Researcher: The surface this minibinder covers spans helices, strands and loops of an Acinetobacter flavin reductase like domain-containing protein.

The target sequence is: MTVANLQRTTLGEMVKIMQANQTDVDFTPLEFRKAMGKFATGVVVISSCHDGQTHAMTANAFMSGSLEPAMVLVSVGNSAASHEKISLGEYFGISILHEDQIQVSNHFAGKHAEHFKPEFEYIADFPVIKNAAVQVVTKLQFSYPCGDHTLFVGLVTHLQQQDGVKPLVFHSGKYAQIAG

The starting binder is: GMDEFLSLWEGFPLIEDDDKPEFIEYMKEKFAEYQVEAKKNGASDEELALAKQAVDLLVERMKNQ

Predicted complex (target, then binder):
Amino acid sequence: MTVANLQRTTLGEMVKIMQANQTDVDFTPLEFRKAMGKFATGVVVISSCHDGQTHAMTANAFMSGSLEPAMVLVSVGNSAASHEKISLGEYFGISILHEDQIQVSNHFAGKHAEHFKPEFEYIADFPVIKNAAVQVVTKLQFSYPCGDHTLFVGLVTHLQQQDGVKPLVFHSGKYAQIAG
Amino acid sequence: GMDEFLSLWEGFPLIEDDDKPEFIEYMKEKFAEYQVEAKKNGASDEELALAKQAVDLLVERMKNQ
């Protein structure tokens, strides 16, 4: 498959999904996103490693899914670069960012600061974000289609956390902090 | 490249709303650079037009997100 053919296939899939999915509701995608933004969330960085290369993306579509066994899940767009890495990889990492890590969040969302370099550290040789409030390594267990996204469910194999830090929050399209 | 564009696309929902207009212009610049390189590397006019049409639709959706 040529590079042009692969790229056309990916873009074509994105367009088909966008055109097919919003025909019969009385709200727009913008209205939906703004409504969902009222649900304040933490912010995570999803890390993956495939063929010796680390990839990471900022997200907030994350939840704890199970206590026994410990499982988490993330919703990742089907056309995201991370989607392929997670699908082909056996593991993914989750770093829950703390309140002082807005620049890390922006970086892995694609908005780089000129003099800022995010740092990884490693748990069981798997990359996670250095100094995050919580760092989790998971083994991918299930993948479920969810419209233009895939729900990736991971079994938690390693967990580290810091005491006494406050999370980075995303709410109504803005980064925020917990008061007090 | 296309991987760079897709990475920007996946990060867009976590860009603060006030920064989104500037970020969209940055994404359009990166796509334009890709199209120049793709033409130099032998992409046909039909392939370039289809890719442009797809990106124009995606950008329109981003402006409405």

What holds them together?

Modeller: Binder L14 lies against target T58, A59, N60 and F170, while binder D17 and D19 form salt bridges with target R33 and K111, respectively. The binder's first and third helices cover a hydrophobic stretch around target L11, M14 and M18. All structures and binding outcomes here are computed predictions, not laboratory measurements.

Researcher: What is expected of K20M+A51V relative to the start?

Modeller: Binding is likely much impaired. Binder K20 sits near the like charge of target R33, and binder A51 grazes target L11. Removing the repulsion sounds helpful, but the candidate has no reliable pose, so contacts cannot explain the loss.

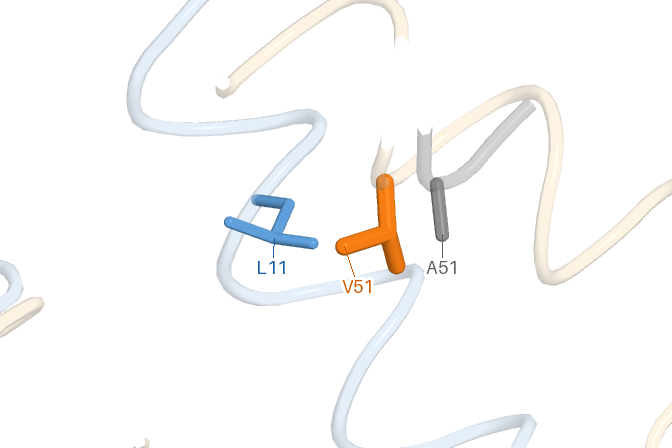
A51V is overlaid on the earlier pose beside target L11, with the old side chain gray, the new one orange and target residues blue. Here and below, any dashes link polar atoms that lie close in one sampled model; the text follows the consensus of the predictions, so the two can differ.

Researcher: Would L14F+F23Y make the binder hold on more firmly?

Modeller: No, less firmly, by prediction. Binder L14 occupies the patch around target F170, and binder F23 rests on target G110 and K111. Neither replacement can be placed with confidence. Extra bulk may crowd either site.

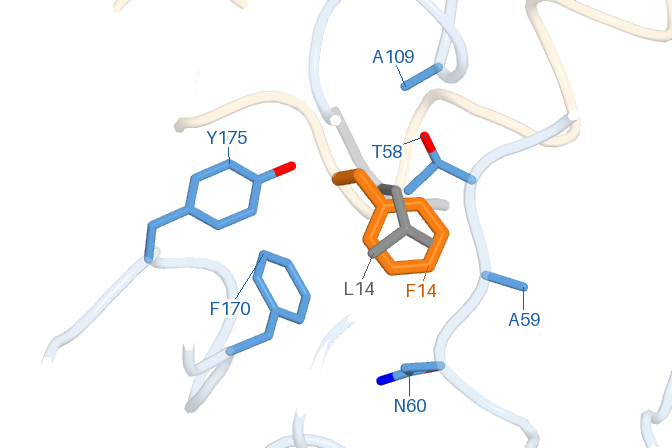
L14F is shown among target T58, A59, N60, F170 and Y175.

Researcher: Is L14S likely to make the binder stickier?

Modeller: No, likely far less sticky, with no dependable bound arrangement. Serine could still make leucine's backbone hydrogen bond to target Y175, but it is small and polar, so lost hydrophobic packing is the probable cause.

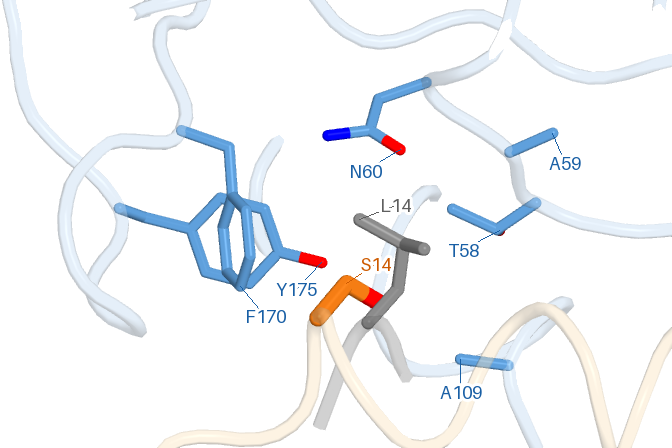
L14S is overlaid on the earlier pose near target T58, A59, N60 and F170.

Researcher: How should L8P+F23R compare with the start?

Modeller: Predicted binding is far weaker, and the pose is uncertain. Binder L8 and F23 both cover the target loop at G110. Proline may disrupt the first helix, and arginine may be repelled by target K111, but the two effects cannot be separated.

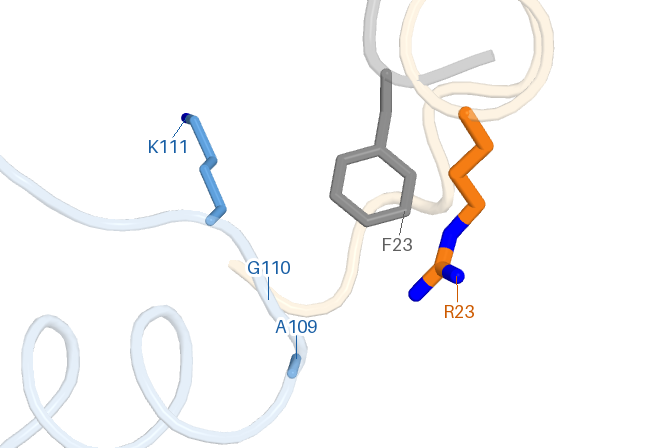
F23R is overlaid on the earlier pose beside target A109, G110 and K111.

Researcher: Would S7D+L14M give a firmer hold?

Modeller: Yes, a firmer one is predicted, making this the best design so far. Binder D7 rests against target H55, which serine only brushes. Binder M14 keeps leucine's contacts and adds packing on target V43 and Y175, perhaps because its flexible, unbranched chain reaches further. Binder W9 loses contact with target M14, and binder F23 with target K111. Both mutations carry forward, with their separate contributions unknown.

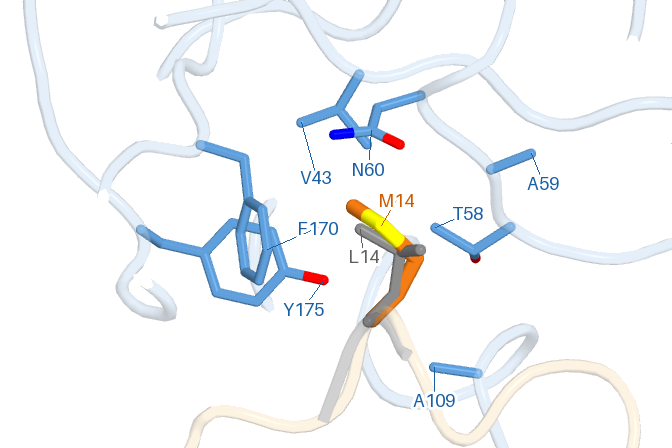
L14M is shown among target V43, T58, A59, N60, F170 and Y175.

Researcher: Is adding D17H+E47I likely to make it stickier?

Modeller: No, likely much less sticky, with no trustworthy pose. Binder D17 pairs with target R33 and makes a backbone hydrogen bond with target G173, whereas binder E47 only skims target T2 and A4. Losing the salt bridge is a plausible cause, though E47I may contribute.

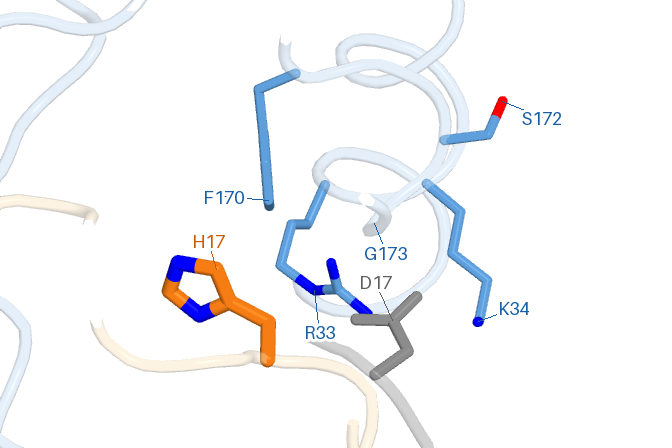
D17H is overlaid on the earlier pose near target R33, S172 and G173.

Researcher: What is the expected outcome of L6E+L57M?

Modeller: Binding likely falls far below the best design so far. Binder L6 lightly touches target T10, and binder L57 has no steady partner. Those sparse contacts explain little, and the candidate's placement is unresolved. A charge at position 6 may suit the nearby hydrophobic target helix poorly.

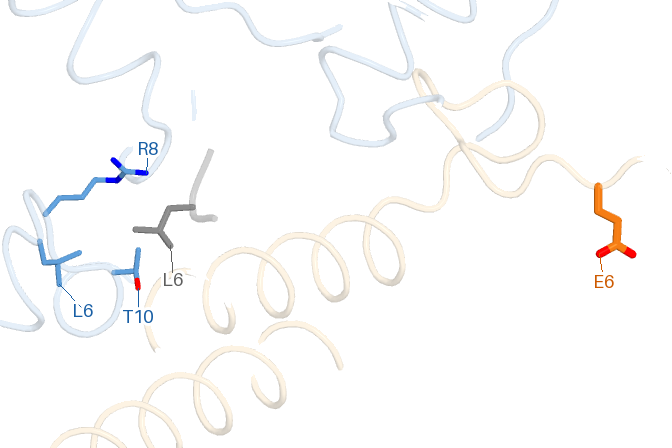
Binder L6E is overlaid on the earlier pose near target L6, R8 and T10.

Researcher: With W9Y+Q53K, would the binder grip more firmly?

Modeller: Yes, far more firmly in the prediction, and both mutations join the best design so far. Binder W9 has no steady contact, while Y9 just reaches target I17 and S79. Binder position 53 has no steady partner before or after. Elsewhere, binder D7 trades packing for hydrogen bonds to target H55 and the backbone of target A81, and binder E10 leaves target H55 and gains target G77. The first helix may be settling differently, since the mutated residues' own contacts hardly explain so large a gain.

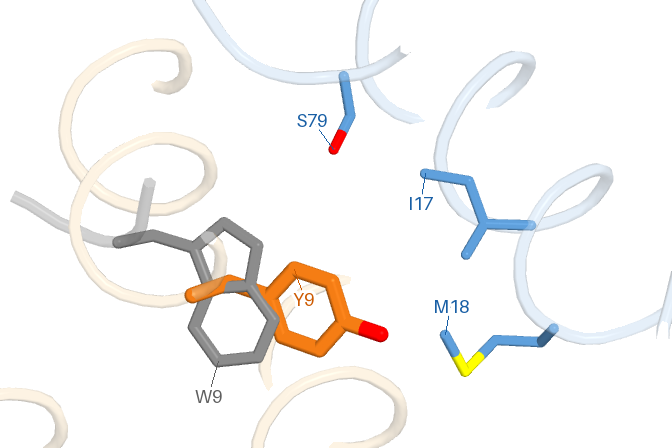
W9Y is shown beside target I17, M18 and S79.

Researcher: Is E47Q+A51N likely to add stickiness?

Modeller: No, it is likely about unchanged, so neither mutation is kept. Binder E47 lies against target A4, and binder A51 against target Q7. Both contacts disappear, as does that of binder L50 with target L11, suggesting that this edge contributes little.

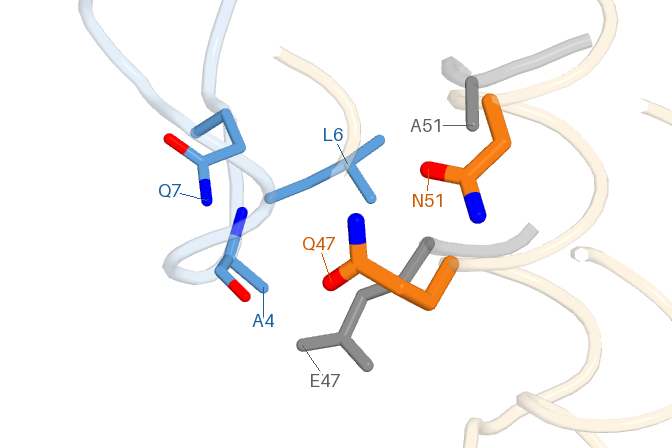
E47Q+A51N is shown near target A4, L6 and Q7.

Researcher: How is D7I+A54I expected to fare against the best design so far?

Modeller: Binding is likely impaired. Binder I7 cannot make aspartate's two hydrogen bonds and only grazes target A81. Binder position 54 swaps target M14 for Q7 and L11, while binder E10 loses target G77 and S79. The new packing apparently fails to offset those losses, though neither mutation can be blamed alone.

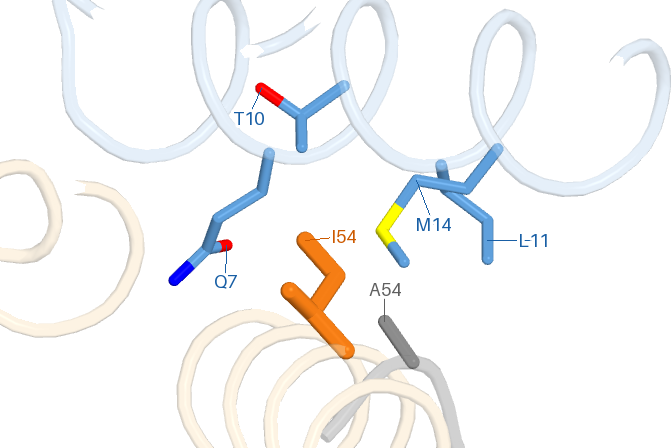
A54I is shown beside target Q7, T10, L11 and M14.

Researcher: Would L6F make the hold firmer?

Modeller: Yes, the modelled hold is firmer, and F6 enters the best design so far. Binder L6 packs only against target M14, whereas phenylalanine also reaches target L11, M18 and S79. The broad ring probably buries more of this nonpolar helix face, and aromatic rings generally pair well with methionine.

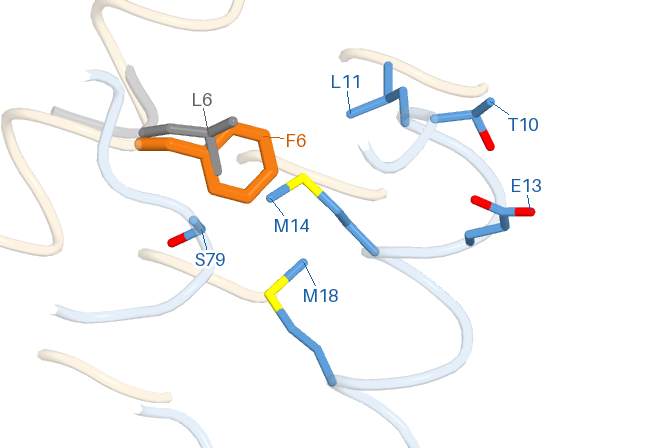
L6F is shown among target L11, M14, M18 and S79.

Researcher: Is E10W likely to be stickier?

Modeller: No, likely far less sticky. Binder E10 fits against target G77, S79 and A80 and hydrogen bonds to that serine. With tryptophan, no convincing pose emerges. The bulky ring probably fits this loop poorly, and it cannot accept hydrogen bonds as a carboxylate does.

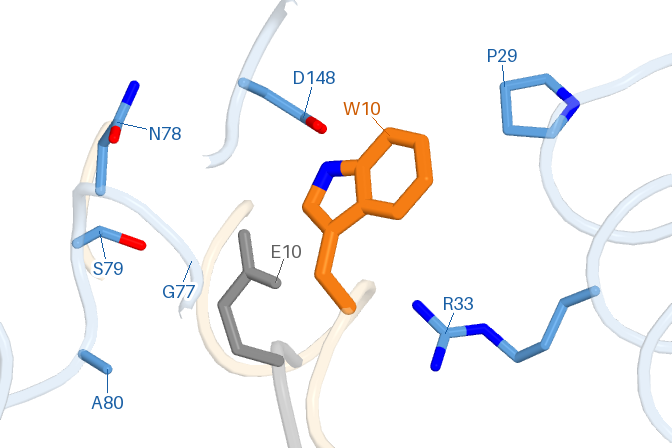
E10W is shown near target G77, N78, S79 and A80.

Researcher: What is the prediction for E16T?

Modeller: Binding is likely greatly impaired. Binder E16 lies along target K174 and Y175 and hydrogen bonds to the latter's backbone. The candidate's pose is unsettled, but threonine may be too short for that bond, and it lacks a negative charge to complement the lysine.

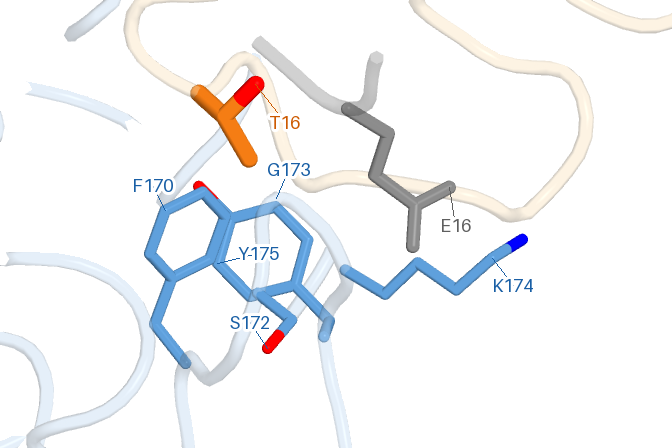
E16T is overlaid on the earlier pose beside target G173, K174 and Y175.

Researcher: Would a binder carrying D17S+L50F hold more firmly?

Modeller: No, much less firmly, the prediction suggests, and its placement is unclear. Binder D17 sits against target G173, sharing a backbone hydrogen bond, and binder L50 covers target L11, G12 and V15. Serine may support the local backbone less well, or phenylalanine may crowd the target helix.

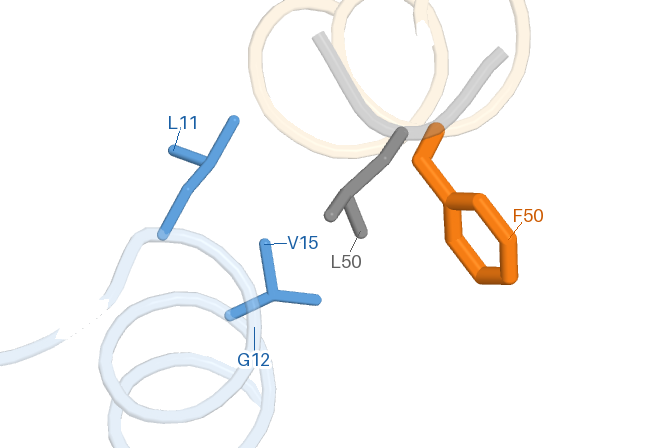
L50F is overlaid on the earlier pose beside target L11, G12 and V15.

Researcher: Is I15F likely to increase stickiness?

Modeller: No, it likely reduces it sharply. Binder I15 rests on target A109, and the phenylalanine candidate has no credible pose. The ring may lack room, disturbing the contacts of neighbouring binder M14 and E16.

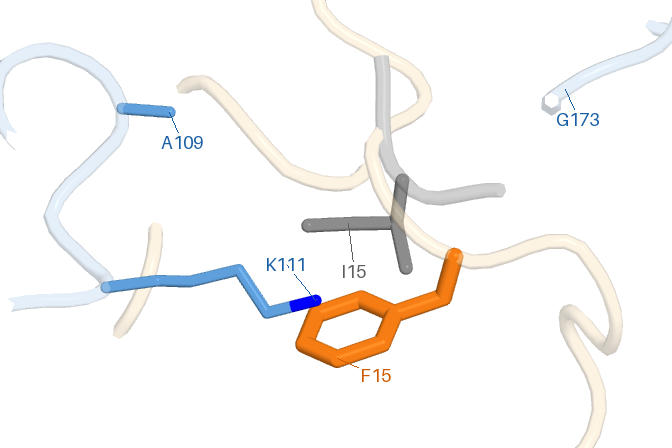
I15F is shown near target A109, K111 and G173.

Researcher: Which design ranks highest overall?

Modeller: The one carrying L6F+S7D+W9Y+L14M+Q53K, which has a confidently modelled interface and is predicted to bind far better than the start.

Its sequence is: GMDEFFDLYEGFPMIEDDDKPEFIEYMKEKFAEYQVEAKKNGASDEELALAKKAVDLLVERMKNQ

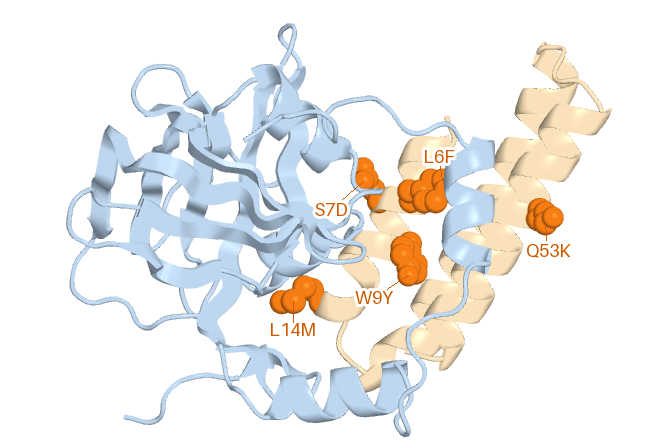
The final complex shows the target in pale blue and the binder in pale orange, with side chains that differ from the start as orange spheres.

Researcher: What does this target want from a binder?

Modeller: The predictions favor two hydrophobic anchors: an aromatic ring at binder position 6 against target L11, M14 and M18, and a flexible nonpolar chain at position 14 against target V43, F170 and Y175. Single mutations support F6 over leucine and L14 over serine, while the evidence for binder M14 comes paired with D7, and that for Y9 with K53.

Around these anchors, they favor acidic hydrogen bond acceptors at binder positions 7, 10 and 16, and isoleucine at 15. Keeping binder L8, D17 and F23 looks prudent, though that rests on paired mutations, while positions 47 and 51 tolerate polar amides. The clearest things to avoid are a small polar residue at 14, a short neutral one at 16, and bulky rings at 10 or 15.